# Designing a minibinder against a bacterial nucleotidyltransferase substrate binding protein

Target sequence: MREALIAHLAAIRQMMRAADQDYAALLAQPIDTAWLQSYDHQRIVNSFLFNYLKIQDKMGAELFRALLREWRELDDDAMPMIDVLNRLEKLGIIDSVQTWDELREVRNAITHEYPDDEALRLANIQMALDGYRHMQAILHRIEERLSGNATTLPGTAP

Starting binder: MISKEEEEFAKSMQKYLDEESKKAKTKKEKHQVFLLKQFAKRFLKGDLEAFNFFLYFFKQFFN

Backbone model:
Amino acid sequence: MREALIAHLAAIRQMMRAADQDYAALLAQPIDTAWLQSYDHQRIVNSFLFNYLKIQDKMGAELFRALLREWRELDDDAMPMIDVLNRLEKLGIIDSVQTWDELREVRNAITHEYPDDEALRLANIQMALDGYRHMQAILHRIEERLSGNATTLPGTAP
Amino acid sequence: MISKEEEEFAKSMQKYLDEESKKAKTKKEKHQVFLLKQFAKRFLKGDLEAFNFFLYFFKQFFN
């Protein structure tokens, strides 16, 4: 149970180490259609977007339930995702259910391909950059809670 | 920090985009409106850079 949580965190951190390098490269200059003409730059974007998708999928599908289970806040394994998200909001892990819904919609928008619409591609990239910052913040809050206050849960004993 | 005028503008744009979402007929048009709504929503939550992205992409999507 705790081993699964540690494994999920480790996997996400590994993906974030790769995504952080791409993120820094993408932020180093304005991204426009001329910049995207480089094959090497397209590979940076593709690597970033791929890791973005994997990180969010892992957080939503695995990490959040494992975290609530560790804190004895998961009602049962079939708890609906909306209830999981409401619990995480109450615990202060995510800013709001709406914030997570925005990240999910960004993930879905990234999977749409319109090869001849450069503006749409740029907008998707900008949205993913913003979304990645939010995912970093969520993971940071989780790690702070686990390292600083892991033995103290609000109002309940383990 | 968002001024009252900026907040009212962004809320008006979200209302406008809600109506445009109902009119969007293609997957691409729906996706464009979704992205603009996201930039406006992030601006209203205090992401000041999102306003610049909103203006830029609004111009690009609607000429």

All structures here, and all verdicts on whether a mutation strengthens, weakens or preserves binding, are computed rather than measured.

## 1. R42->S + F57->Y

In the starting binder, our first incumbent, R42 on helix 2 touches target M127 and forms a salt bridge with D130. On helix 3, F57 lies against target L122, A123 and Q126.

The design underperforms badly in silico and is dropped. It cannot be placed reliably on the target, so its contacts are unknown. Serine may be too short to cover M127, or tyrosine's hydroxyl may be costly to bury.

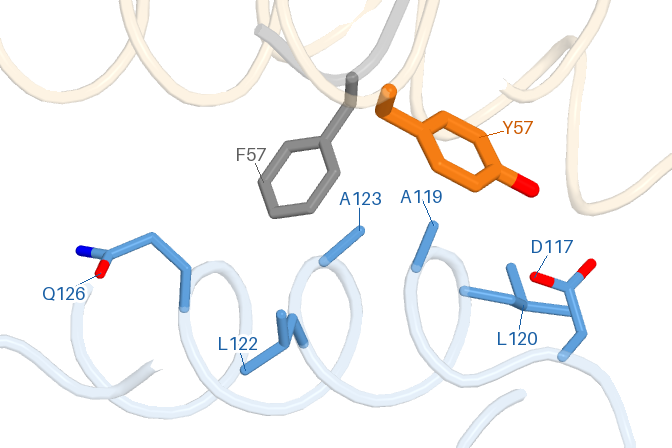
F57->Y near target L122, A123 and Q126, with the old side chain in gray, the new one in orange and target residues in blue. Only one of the repeated predictions is pictured each time, with dashes for its possible hydrogen bonds; the text goes by what most predictions agree on, which may be fewer bonds.

## 2. L35->W + F53->Y

Binder L35, on helix 2, rests against target M127, while binder F53, on helix 3, meets target Q126. Both mutations add bulk.

The pair is predicted to impair binding, and the incumbent stays. No dependable binding mode emerges. Tryptophan may be too large for the space beside M127, although the tyrosine could also contribute.

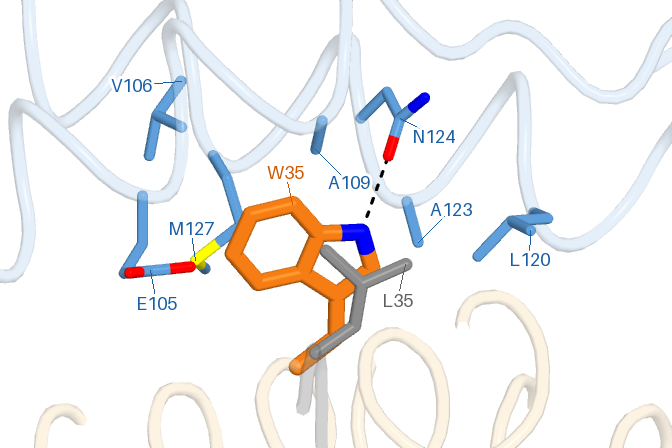
L35->W with target A123, N124 and M127.

## 3. H31->D + K45->N

On binder helix 2, H31 touches target A109 and L120 and hydrogen-bonds to N124. Binder K45 only grazes target T99.

The modelled interface holds about level, and neither mutation is kept. D31 still touches A109 and now hydrogen-bonds to target H112 and Y114, while N45 has no lasting partner. The backbone at binder K27 and K28 also gains hydrogen bonds to Y114, and binder F34 reaches target V106. These gains plausibly offset the contacts lost with L120 and N124.

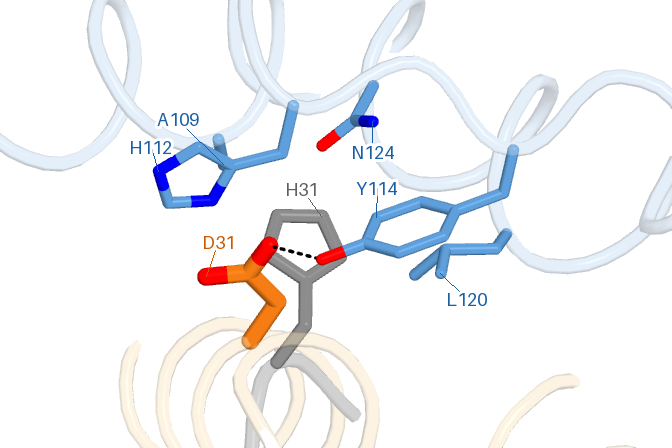
H31->D among target A109, H112, Y114 and N124.

## 4. K28->H + F57->E

K28, on binder helix 2, lies along target Y114 and L120 and forms a salt bridge with D117. Binder F57 covers target L122, A123 and Q126.

The modelled interface deteriorates sharply, leaving the incumbent in place and no trustworthy contacts to inspect. Histidine, shorter and mostly neutral, probably cannot sustain the salt bridge, and glutamate would put a charge against nonpolar side chains. Either could explain the loss.

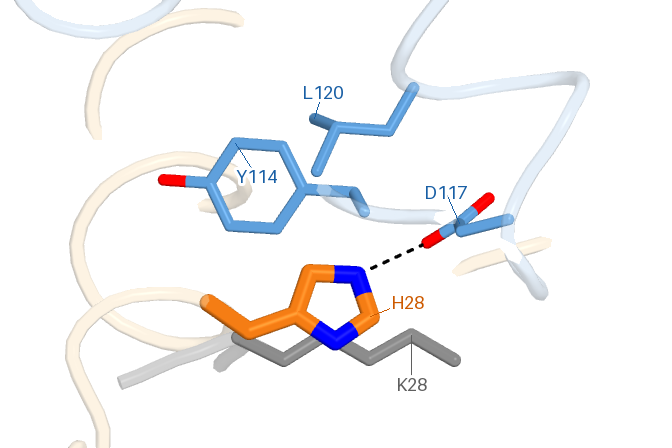
K28->H beside target Y114, D117 and L120.

## 5. H31->V + R42->Y

Binder H31 supplies the hydrogen bond to target N124, and binder R42 spans target M127 and D130.

This combination is predicted to impair binding severely and is discarded. Its position on the target is uncertain. Valine cannot make the side-chain hydrogen bonds available to histidine or aspartate, and a rigid tyrosine ring may fit poorly where a flexible chain lay.

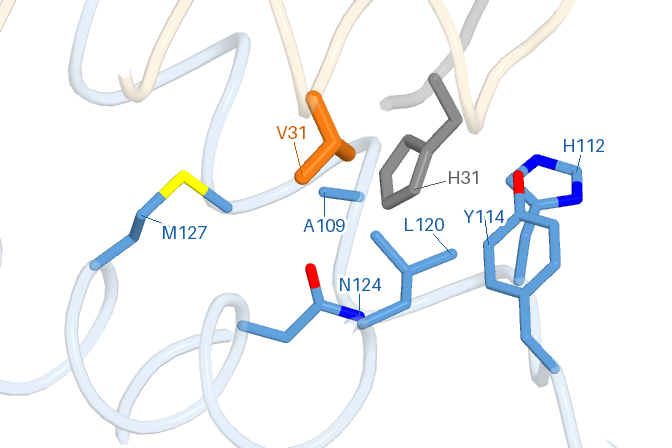
H31->V with target A109, L120 and N124.

## 6. F34->Y + F39->M

Two rings on binder helix 2 change: F34, which touches target E105, and F39, which sits against target Q126 and M127.

In silico, the design underperforms the incumbent by a wide margin and is set aside. Without a well-defined complex, we can only infer that methionine misses the flat packing surface of F39, or that the added hydroxyl at 34 is poorly accommodated.

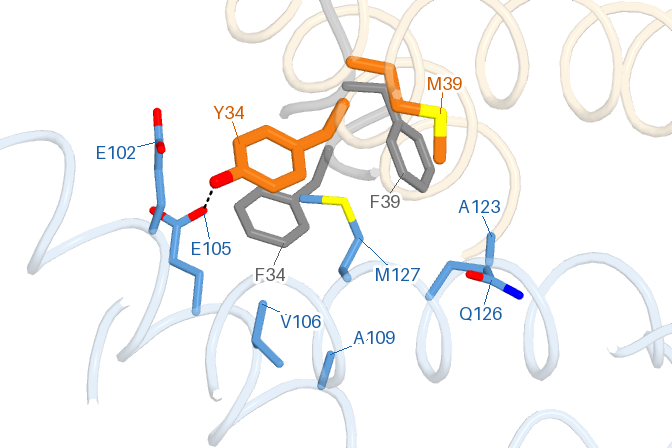
F34->Y + F39->M near target E105, Q126 and M127.

## 7. F39->L + R42->Y

Binder F39 and R42, a helical turn apart, share target M127. The first also meets target Q126, and the second target D130.

A large deterioration of the modelled interface follows, with no settled docking, so the incumbent stands. Both designs carrying Y42 fare poorly, which casts suspicion on that ring, but each has another mutation. Here the smaller leucine may also leave a gap over M127.

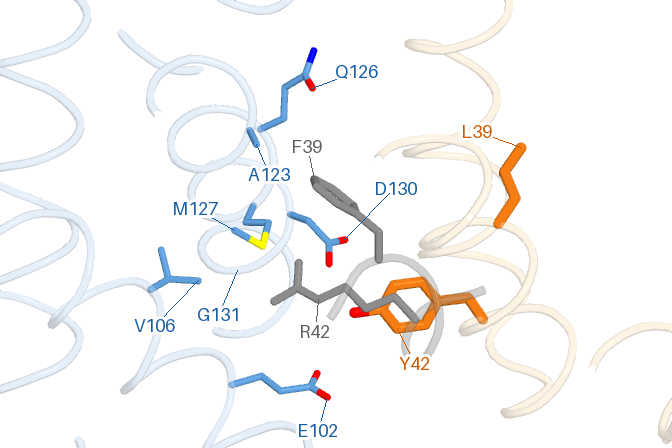
F39->L + R42->Y with target Q126, M127 and D130.

## 8. Q32->K + F53->Q

Q32, on binder helix 2, makes only glancing contact with target D117 and L120. Binder F53 leans on target Q126.

The design outperforms the incumbent in silico and replaces it. K32 forms a salt bridge with D117 and lies against L120, while Q53 hydrogen-bonds to Q126. Binder L35 gains target A123, and binder H31 loses L120. Lysine seems well suited here, offering a charged tip to the acid and a hydrocarbon stem to the leucine, but the new amide pairing may share the credit.

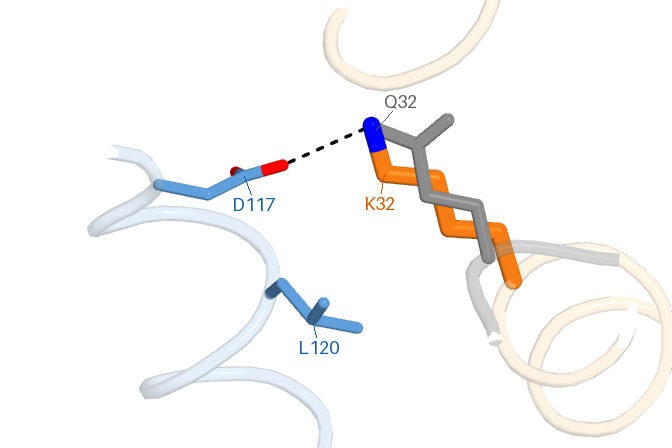
Q32->K beside target D117 and L120.

## 9. Y56->L + F61->Y

On binder helix 3, Y56 just brushes target T33 and L122, and F61 covers target A119 and L120.

These mutations are predicted to impair binding greatly, and neither is retained. The complex is too uncertain to read. A hydroxyl may be unwelcome on the nonpolar patch under F61, or losing the ring at 56 may disturb the binder's own packing.

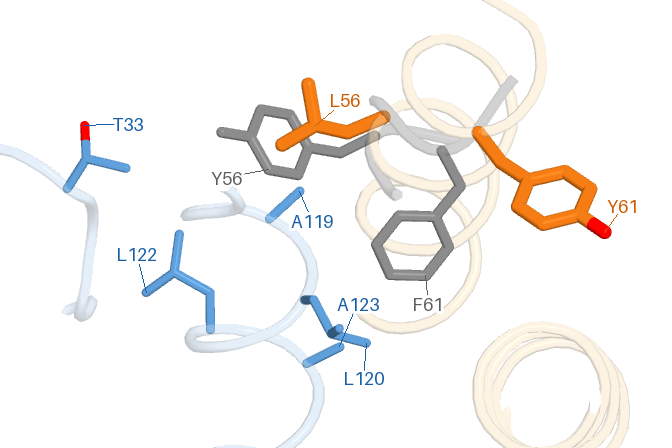
Y56->L + F61->Y near target T33, A119, L120 and L122.

## 10. K28->D + F57->I

Binder K28 touches target Y114 and L120 and now shares target D117 with binder K32. Binder F57 rests on target L122 and A123.

The modelled interface deteriorates drastically, and the incumbent remains. No reliable arrangement is found. Aspartate at 28 would probably repel D117, while branched isoleucine may not fill the space of a phenyl ring.

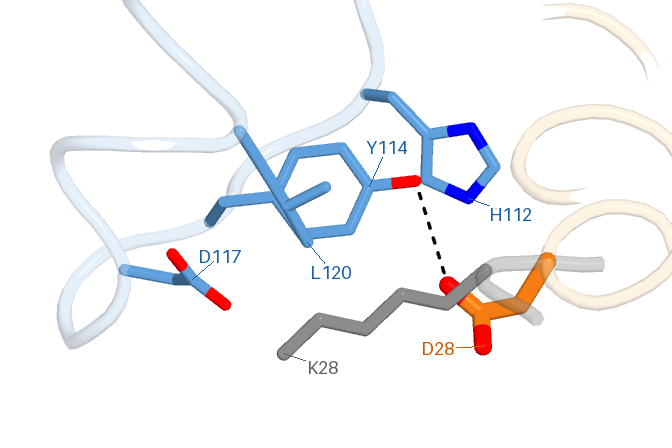
K28->D with target Y114, D117 and L120.

## 11. K27->G + K41->Q

Two lysines on binder helix 2 are replaced. K27 skims target H112 and Y114, and K41 forms a salt bridge with target E102.

The design underperforms in silico and is not adopted. G27 has only faint contact with Y114, as does Q41 with E102. Losing the charge pair is a likely cause, though glycine may also loosen the helix.

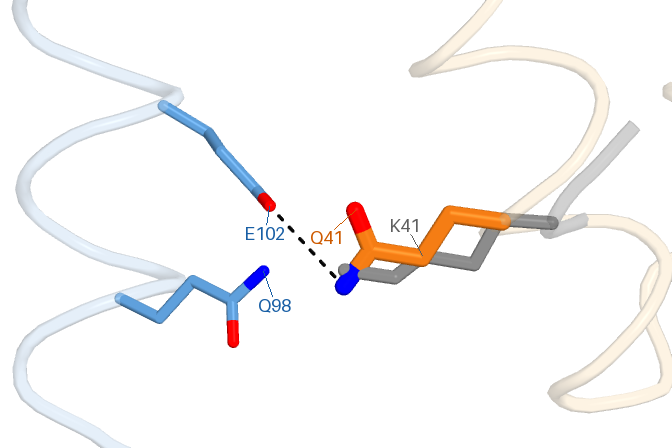
K41->Q near target Q98 and E102.

## 12. Q38->M + F51->L

Q38, on binder helix 2, contacts target E102 and M127. F51, on binder helix 3, has no consistent target partner.

The modelled interface improves, and both mutations enter the incumbent. M38 keeps the same neighbours and L51 still makes no steady contact, so the contacts alone do not explain the gain. Methionine may suit nonpolar M127 better than an amide does, or L51 may act through the binder's fold.

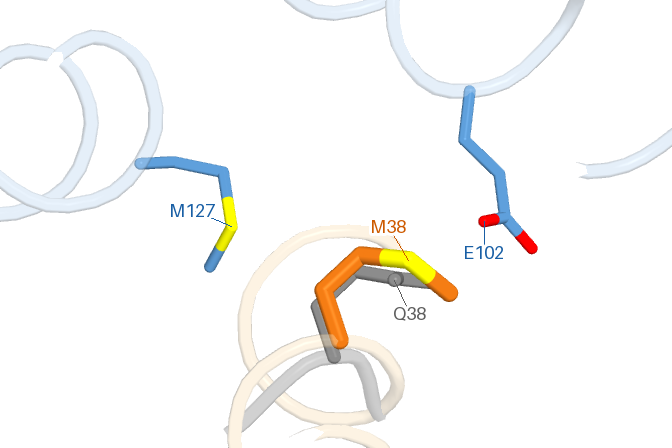
Q38->M beside target E102 and M127.

## 13. F39->A + F61->I

Binder F39 now reaches target A123, Q126 and M127, and binder F61 lies over target A119 and L120.

Removing both rings is predicted to impair binding severely, so the incumbent is unchanged. The variant has no clear placement. Alanine probably leaves a hollow in the interface, and isoleucine may cover its patch less fully than phenylalanine.

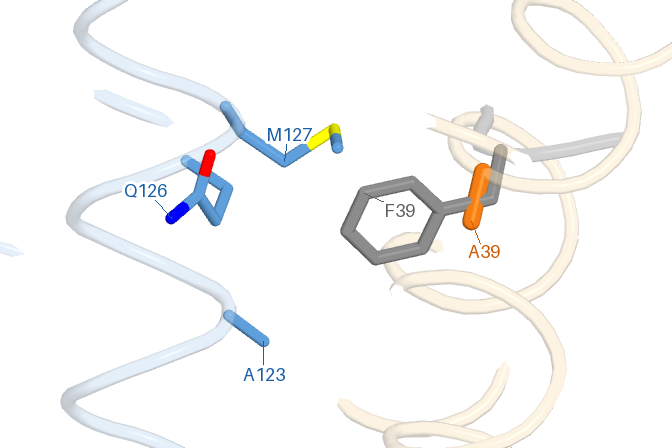
F39->A with target A123, Q126 and M127.

## 14. L35->H + Q53->F

Binder L35 touches target A123 and M127. Binder Q53, hydrogen-bonded to target Q126, returns to phenylalanine.

Predicted binding is about the same, and the incumbent is retained. H35 keeps leucine's partners and hydrogen-bonds to target N124, while binder H31 leaves N124 to bond with target Y114 and touch H112. F53 trades the hydrogen bond for packing against Q126. Binder K27 gains target H112, but binder F39 and R42 lose target A123 and M127, respectively. The exchanges appear to cancel.

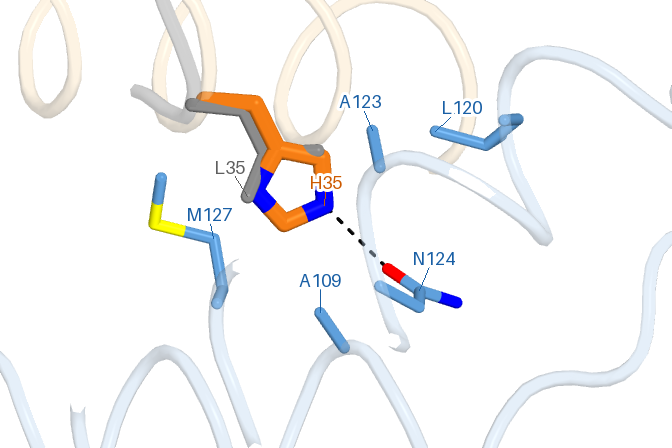
L35->H among target A123, N124 and M127.

## 15. F39->Y + F57->V

Binder F39 and F57 both meet target A123 and Q126, with the former extending to target M127 and the latter to target L122.

The design underperforms heavily in silico and is dropped, yielding no credible bound structure. There may be no room or partner for a hydroxyl at 39, and valine offers much less surface at 57.

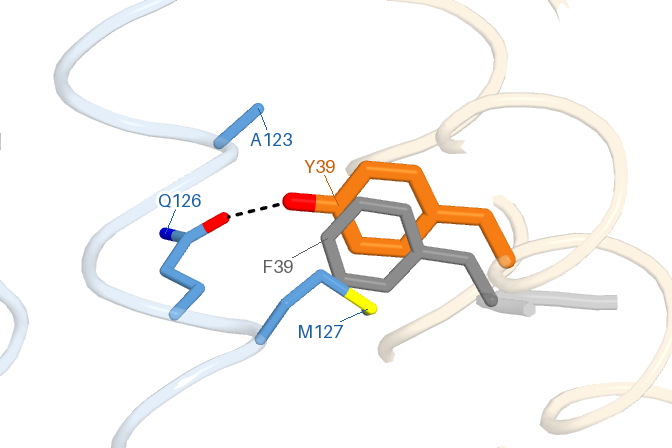
F39->Y near target A123, Q126 and M127.

## 16. K27->L + F57->E

Binder K27 lightly touches target Y114, whereas binder F57 lies against target L122, A123 and Q126.

The modelled interface deteriorates steeply, and the incumbent stays. The new contacts cannot be assigned reliably. Since K27 is peripheral, a charge on the nonpolar patch under position 57 is the likelier cause, consistent with design 4.

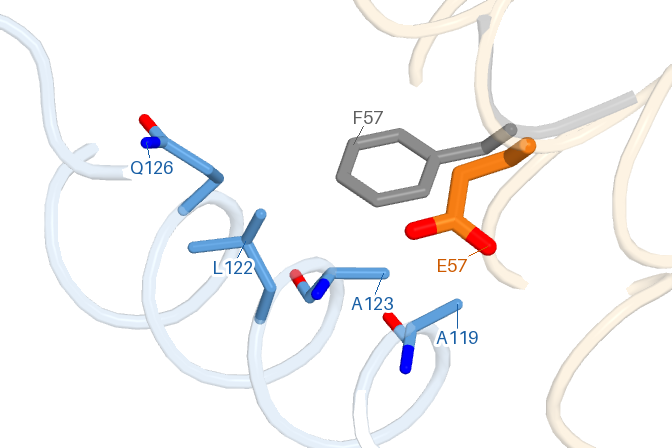
F57->E, with the variant overlaid on the earlier design's pose, near target L122, A123 and Q126.

## 17. R42->M + Q60->E

Binder R42 lies across target M127 and D130, forming a salt bridge with the latter. Q60, on binder helix 3, touches target A119.

The pair is predicted to improve binding and is carried forward. M42 still contacts M127 and D130, and E60 still touches A119. The salt bridge is therefore dispensable in this modelled setting. A long, flexible chain may matter more at 42, which would fit the serine and tyrosine results. E60 could also contribute, though its contacts do not show how.

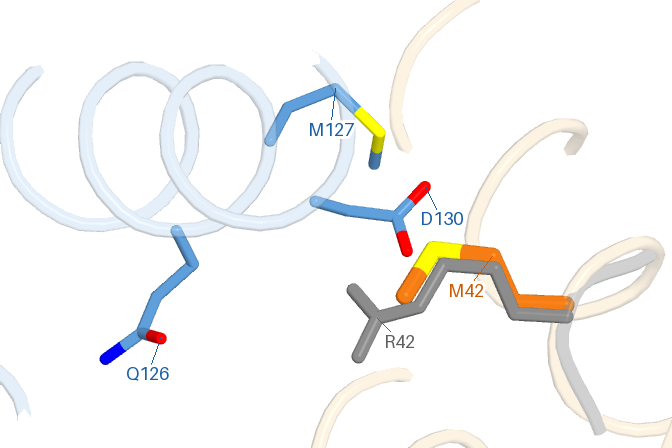
R42->M with target Q126, M127 and D130.

## The resulting binder

Design 17 is the best overall: MISKEEEEFAKSMQKYLDEESKKAKTKKEKHKVFLLKMFAKMFLKGDLEALNQFLYFFKEFFN

It carries Q32->K + Q38->M + R42->M + F51->L + F53->Q + Q60->E. It far outperforms the starting binder in silico, and its interface is predicted with confidence.

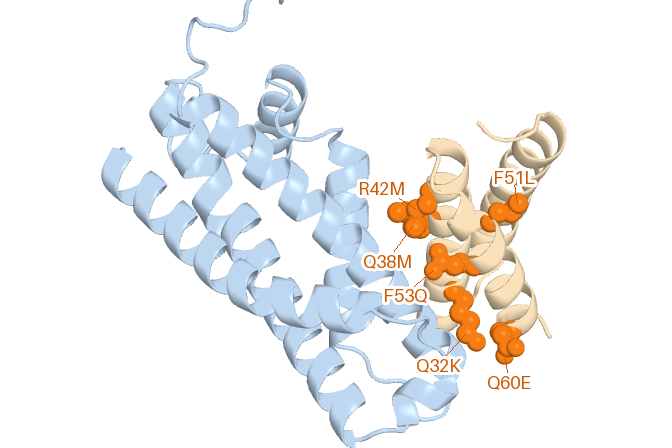
The final complex, with the target in pale blue, the binder in pale orange and side chains that differ from the start as orange spheres.

## What this target wants from a binder

The predictions favor a hydrophobic centre over the target helix bearing A119, L120, L122, A123 and M127. Binder F39, F57 and F61 supply aromatic surfaces, while L35, M38 and M42 surround target M127 with nonpolar chains. Alongside, binder F34 covers target E102, E105 and V106.

Around that centre, they favor lysines at binder 28 and 32 facing target D117, and at 41 facing target E102. Target D130 appears not to need a positive partner. Binder position 31 accommodates hydrogen-bonding histidine or aspartate, 35 tolerates histidine, and 53 accepts glutamine or phenylalanine.

Because mutations come in pairs, advice on any single position is an inference. With that caution, the predictions argue against replacing binder F39, F57 or F61, even with tyrosine, and against removing the positive charge at 28 or 41. They also disfavor valine at 31, tryptophan at 35, and serine or tyrosine at 42.